# A helical minibinder against a cyclic nucleotide-binding domain

The surface covered by this binder runs along the target's C-terminal helices and spills onto neighbouring strands and loops. The target was a cyclic nucleotide-binding domain-containing protein from Roseobacteraceae, possibly just one domain of it, and the 90-residue minibinder met it with two helices.

Target sequence: MEGLERIVGAHALFAGFGDEFLELVSGCASNVRFRAGEYLCREGDPADQIFMVRDGHVAQEIGAPGQGRMTFLTIGPNSVIGLAWLVPPYRWTYDARAQDDVRAISLDATCLRGKCDRDPALGYEVMKRFMPAIVKRLHDTRLQLLDVYGARS

Starting binder: MKRRERRREEKLEKLKKIMKEQDELVEEIMKKFDKIEDDGDDAEQFVEFVEEMVERLLEMLEKLWKEMVRVLEEIKKDKKEEEEEREEEE

Structure prediction before any mutation:
């Protein structure tokens, strides 16, 4: 699978991954595309997919009672959507909507979890890649929250 | 006016405290993760530990997410009150 492995390995999440591990992860991967306005996921849905954004921008939206959907973060190339697959209850906690034409790699979460369970060395290496991604998301969310508070001053 | 300003300052201070507590926890988690990587003897035990750490990080993220919803609701409420005040002046 020369083309797909190359694309997975080019994404920042798996950059520098060894060839054998890249092959295993790429076996769970598919190229996907979303047009502007299409949803990658809905809050509450099972987190069955992880999206590695290659091109385009995805809005993370949250609903407020009595209000429409609000965008609080925008996710661009080399970033990841779908961290909820990592812990129970494995459900999306936000809506993800394409702001423009989005190209991404979709990883099947059941496929990936199964491979990590059977190969703890793979599981460890995959988790090593997701932990910094979560920390970055935490920092980006804090910056957005501080920015919102500053705009209110 | 001083009442709104004081409330805003109190909310911002509370948020900074939450962020500081999260920074300390994140640093603790990442140090533990780095230590386990150095000691890498039992991959299955490492996976279980890392899953626990990921869960803690995601809980922190959810807490910030809920705070964001609350703040956006407050901004919307403030804008509605300003609109009503302007209409009354007409």
């Amino acid at each position: 699978m020369e083309g797909l492995e190359r694309i997975v390995g080019a994404h920042a999440l798996f950059a520098g991954f060894g060839d054998e591990f890249l092959e295993l992860v790429s076996g769970c991967a598919s190229n996907v595309r979303f047009r502007a306005g299409e949803y990658l996921c809905r809050e509450g849905d099972p987190a069955d997919q992880i999206f590695m954004v290659r091109d385009g921008h995805v809005a993370q939206e949250i609903g407020a009672p009595g209000q429409g959907r609000m965008t609080f973060l925008t996710i661009g190339p080399n970033s990841v959507i779908g961290l909820a697959w990592l812990v129970p209850p494995y459900r999306w906690t936000y809506d993800a909507r394409a702001q423009d034409d989005v190209r991404a790699i979709s990883l099947d979460a059941t496929c990936l979890r199964g491979k990590c369970d059977r190969d703890p060395a793979l599981g460890y290496e995959v988790m090593k890649r997701f932990m910094p991604a979560i920390v970055k998301r935490l920092h980006d969310t804090r910056l957005q929250l501080l920015d919102v508070y500053g705009a209110r001053s | 006016m001083k009442r709104r300003e004081r409330r805003r300052e109190e909310k911002l201070e509370k948020l900074k405290k939450i962020m500081k507590e999260q920074d300390e926890l994140v640093e603790e988690i990442m140090k533990k993760f780095d230590k386990i990587e150095d000691d890498g003897d039992d991959a299955e035990q490492f996976v279980e530990f890392v899953e626990e750490m990921v869960e803690r990080l995601l809980e922190m993220l959810e807490k910030l997410w809920k705070e964001m919803v609350r703040v956006l609701e407050e901004i919307k409420k403030d804008k509605k009150e300003e609109e009503e005040e302007r209409e009354e002046e007409e």

The structures and all effects on binding are computed estimates, and none was measured. Each candidate was built on, and compared with, the best design so far, called the parent sequence.

## M19T

The M19T variant, modelled with the target, was seemingly a weaker binder than the parent sequence. M19, in the binder's first helix, had lain against the target's R142, L145 and L146. The variant could not be placed reliably, but short, polar threonine would plausibly cover that patch less well.

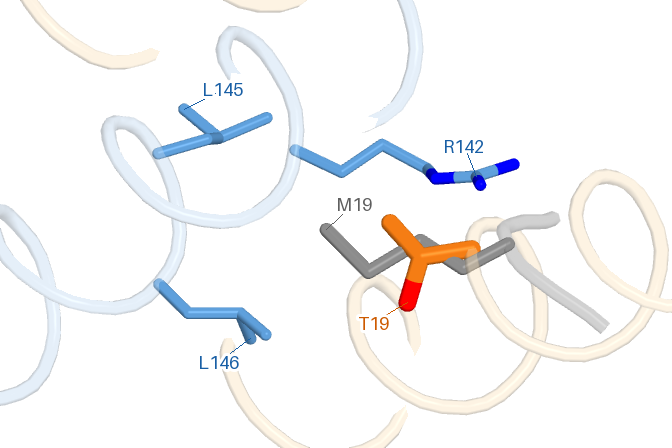
M19T beside target R142, L145 and L146, with the old side chain gray, the new one orange and the target's residues blue. Dashes in these pictures mark polar contacts in a single prediction; the text goes by what most predictions agree on, which may be fewer bonds.

## L12R, L15F and V26E

The binder carrying L12R, L15F and V26E was predicted to underperform the parent sequence. In the first helix, L12 had touched the target's Y149, L15 its L145 and Y149, and V26 its V135. Putting charges at nonpolar contacts may have been costly, but no dependable complex emerged and the changes could not be separated.

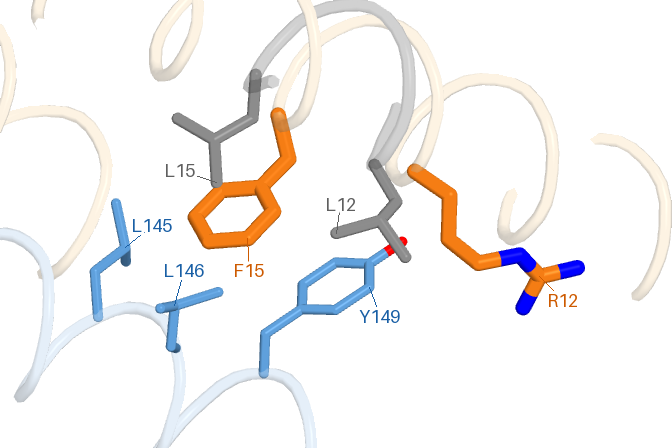
L15F and L12R near target L145, L146 and Y149.

## L15K and E37L

L15K with E37L gave a weaker predicted hit than the parent sequence. Lysine brought a charge to the position facing target L145 and Y149. Further along the first helix, leucine could not make E37's salt bridge to target K128. Either might have hurt, and the binding arrangement was again uncertain.

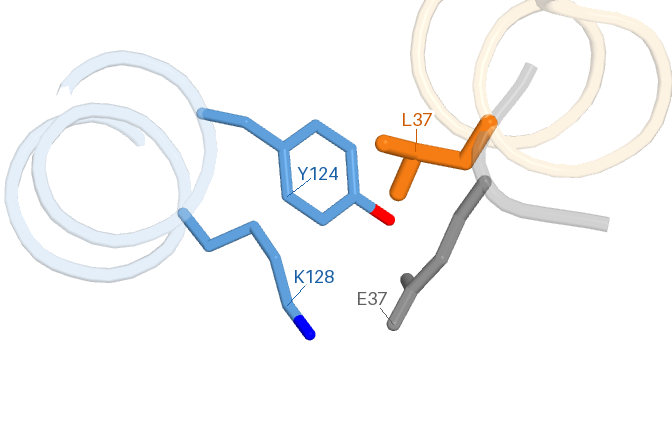
E37L near target Y124 and K128.

## L64Q and V71M

The candidate with L64Q and V71M appeared in modelling to be a far weaker binder. In the second helix, L64 had nestled among target L138, T141, R142 and L145, while V71 touched Y149. A polar amide in that enclosed spot was a plausible cause, though V71M came with it and no trustworthy pose was found.

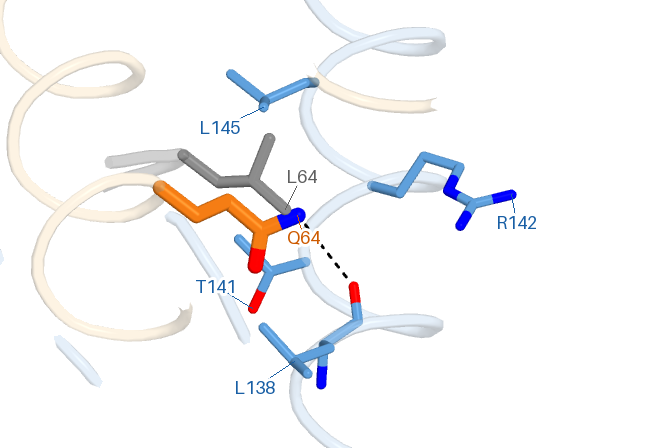
L64Q among target L138, T141, R142 and L145.

## V50A and E74M

Carrying V50A and E74M, the binder was predicted roughly to match the parent sequence, which was retained. Alanine in the second helix still reached target M127, as valine had, and position 74 made no persistent contact in either form. A small side chain at 50 seemed tolerable.

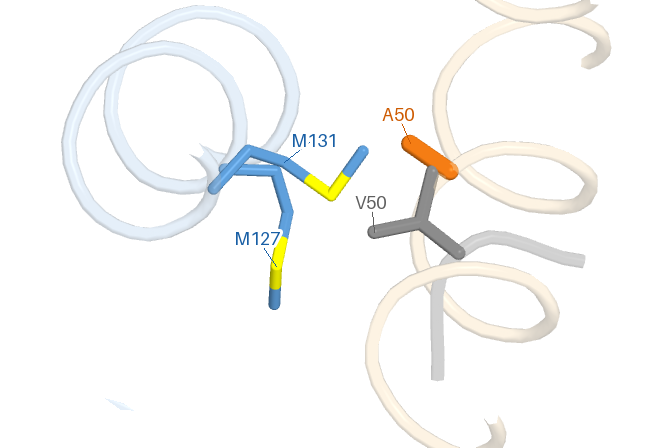
V50A near target M127 and M131.

## F33M, L72M and E73A

F33M, L72M and E73A together gave a stronger predicted hit and became the parent sequence. Near the end of the second helix, M72 kept leucine's contact with target M70 and also reached V148. A73 settled against target Q67, whereas glutamate had only grazed A64 and P65.

In the first helix, M33 retained only target M131 from phenylalanine's contacts with Y124, K128 and M131, while the binder's F46 picked up K128. Flexible methionines may have eased the fit, but no change could be credited alone.

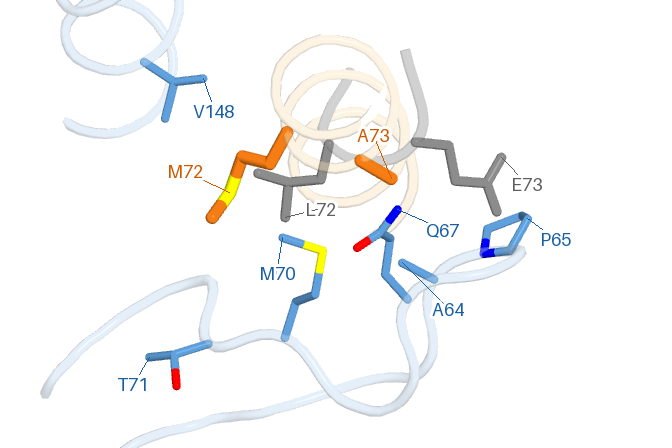
L72M and E73A near target A64, P65, Q67, M70 and V148.

## L58F

Modelled with the target, the L58F variant seemed no different as a binder and was not kept. Leucine, midway along the second helix, had touched target L83, and phenylalanine extended this to A84, V87 and T93. There was apparently room for a ring, but no reward for it.

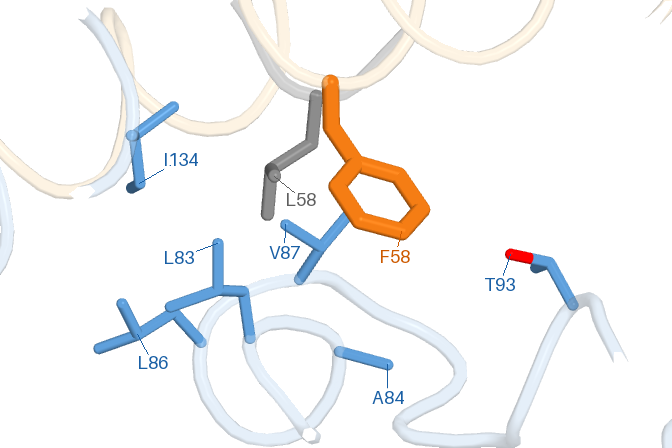
L58F near target L83, A84, V87 and T93.

## L58S

The binder carrying L58S was expected to bind less well than the parent sequence. Serine touched target V87 instead of L83, and the binder's A43, V47 and E55 lost contacts along the same helix. Taken with L58F, this suggested that the site needed a sizeable hydrophobic group, with leucine sufficient.

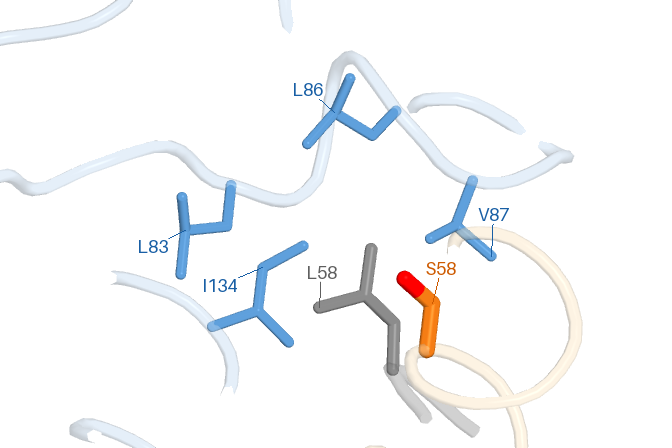
L58S near target L83, L86, V87 and I134.

## F46L and M68L

F46L with M68L made a stronger predicted hit, and both second-helix changes were carried forward. L46 stayed on target Y124 but gave up K128, and the binder's M33 and V50 now reached Y124 too. L68 met the same target residues as methionine had: F72, T141, Q144 and L145. Removing the ring at 46 may have let its neighbours close in, although L68 could equally have helped.

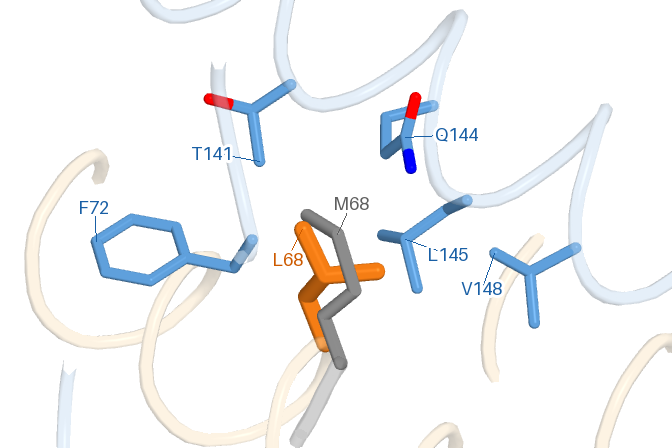
M68L among target F72, T141, Q144 and L145.

## K11N and K76I

The K11N and K76I variant looked about as good a binder as the parent sequence in modelling, and was set aside. Position 11 in the first helix still touched target Y149, and position 76 in the second still touched Q67. Neither peripheral contact seemed to require lysine.

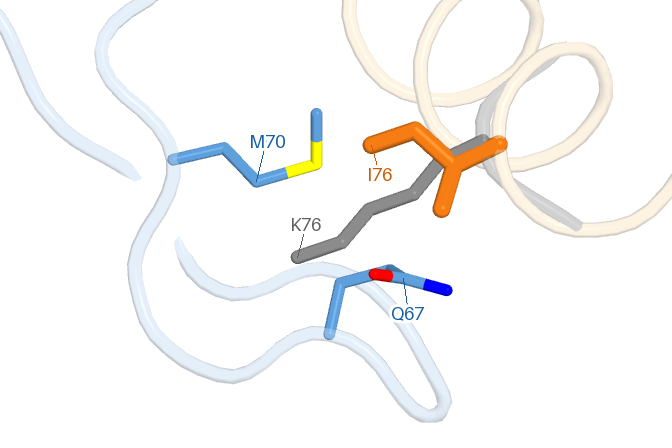
K76I near target Q67 and M70.

## E44I, V50W and L61Y

With E44I, V50W and L61Y in its second helix, the binder was predicted to fall short of the parent sequence. I44 kept target P120, and W50 kept Y124, M127 and M131. Y61 kept R137 and L138 and added a hydrogen bond to Q60. However, the binder's M33, L57 and W65 lost target Y124, V135 and R137, respectively. The larger rings may have disturbed the surrounding packing.

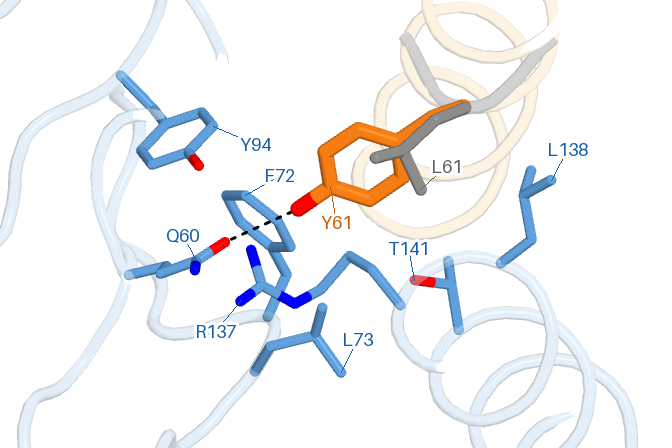
L61Y near target Q60, R137 and L138.

## W65Q

W65Q gave a stronger predicted hit and became the parent sequence. Tryptophan in the second helix had touched target F72, L73, Y94, R137 and T141, hydrogen-bonding to the last. Glutamine touched only Y94, so the local contacts did not explain the gain.

Elsewhere, the binder's L64 gained target L138, E67 gained L145, and M19 formed a backbone hydrogen bond with R142. Perhaps the bulky indole had kept the helices from seating fully.

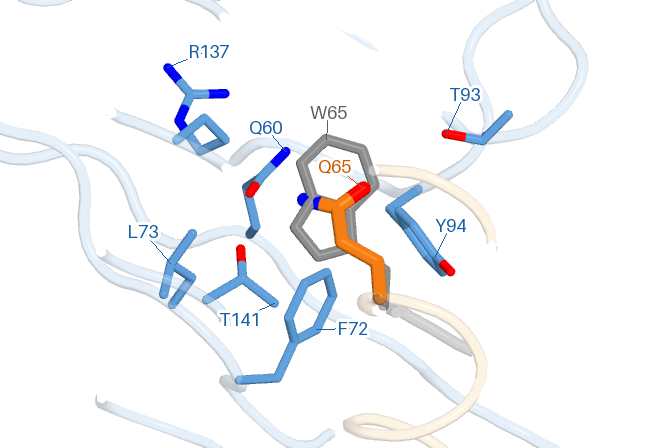
W65Q near target F72, L73, Y94, R137 and T141.

## L64Y

The modelled L64Y variant was seemingly a weaker binder. Tyrosine kept target L138 and R142 but lost leucine's contacts with T141 and L145. The hydrogen bonds from the binder's M19 and Q22 to R142 also disappeared. Consistent with the candidate containing L64Q, this site appeared to prefer a compact aliphatic side chain.

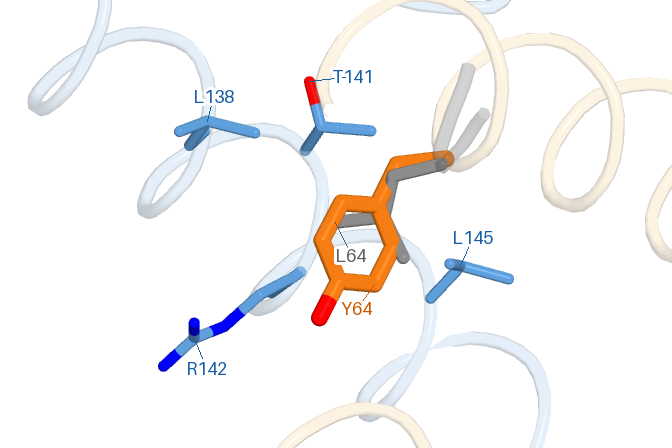
L64Y among target L138, T141, R142 and L145.

## M19T, Q22E and E37D

The binder carrying M19T, Q22E and E37D, all in the first helix, was predicted to underperform the parent sequence. T19 still touched target R142 but lost L146 and the backbone hydrogen bond. E22 only brushed R142, to which glutamine had hydrogen-bonded. D37 preserved the hydrogen bond to target Y124 and the salt bridge to K128, but no longer packed against Y124 and lay near the like-charged E125.

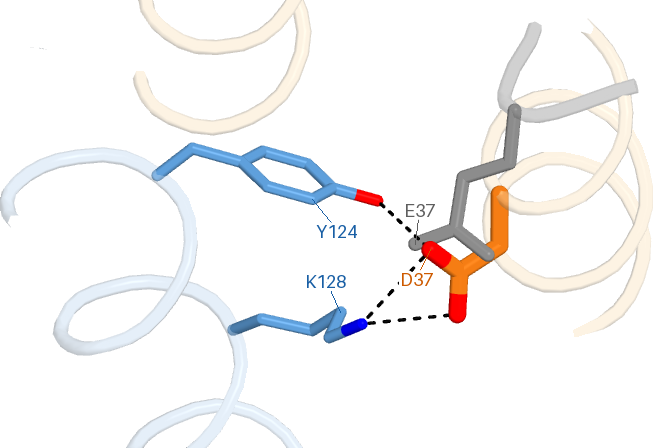
E37D near target Y124 and K128.

## M19T and Q22E

M19T with Q22E also gave a weaker predicted hit, so the decline did not require E37D. This time E22 formed a salt bridge with target R142 and touched L138, but T19 again lost L146 and the backbone hydrogen bond. Every candidate containing M19T fared worse, including the single change, which made shortening this side chain the likeliest common cause.

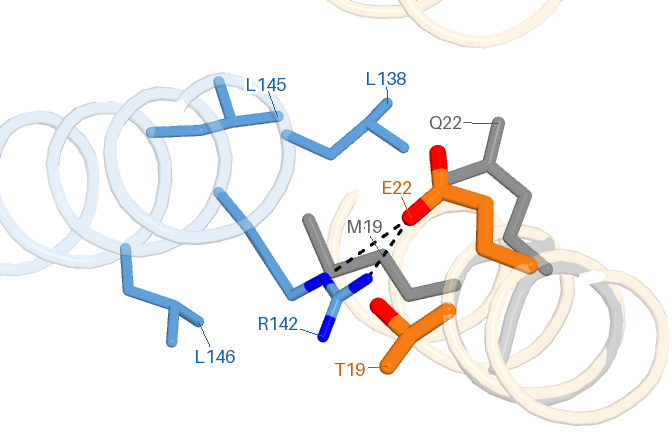
M19T and Q22E near target L138, R142, L145 and L146.

## The resulting design

The best design overall carried F33M, F46L, W65Q, M68L, L72M and E73A. It was predicted to bind far better than the starting binder, with a confidently modelled interface.

Final binder: MKRRERRREEKLEKLKKIMKEQDELVEEIMKKMDKIEDDGDDAEQLVEFVEEMVERLLEMLEKLQKELVRVMAEIKKDKKEEEEEREEEE

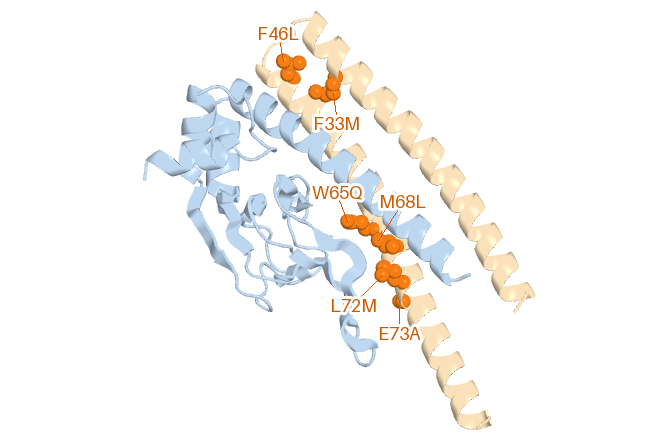
The whole final complex, with the target pale blue, the binder pale orange and the side chains that differ from the start as orange spheres.

## What this target wants from a binder

The predictions favored a continuous stripe of medium-sized hydrophobic side chains along the target's helices from Y124 to Y149. The best support was for methionine at binder position 19 against target R142 and L146, leucine at 64 among L138, T141, R142 and L145, and leucine or phenylalanine at 58 near L83 and V87. The binder's L15, V26, M33, L46, V50, V54, L57, L61, L68 and M72 filled out that stripe, though none was tested alone.

Polar partners sat alongside it, with the binder's Q22 and D23 at target R142, and E37 at Y124 and K128. At binder position 65, the predictions preferred glutamine to tryptophan.

They argued against short polar residues at 19 and 58, tyrosine at 64 and, less directly, glutamine at 64 or charges on the nonpolar face. Extra bulk or a new polar bond was no guarantee of better predicted binding, and the favored designs appeared to be those that let both helices sit closely on the target.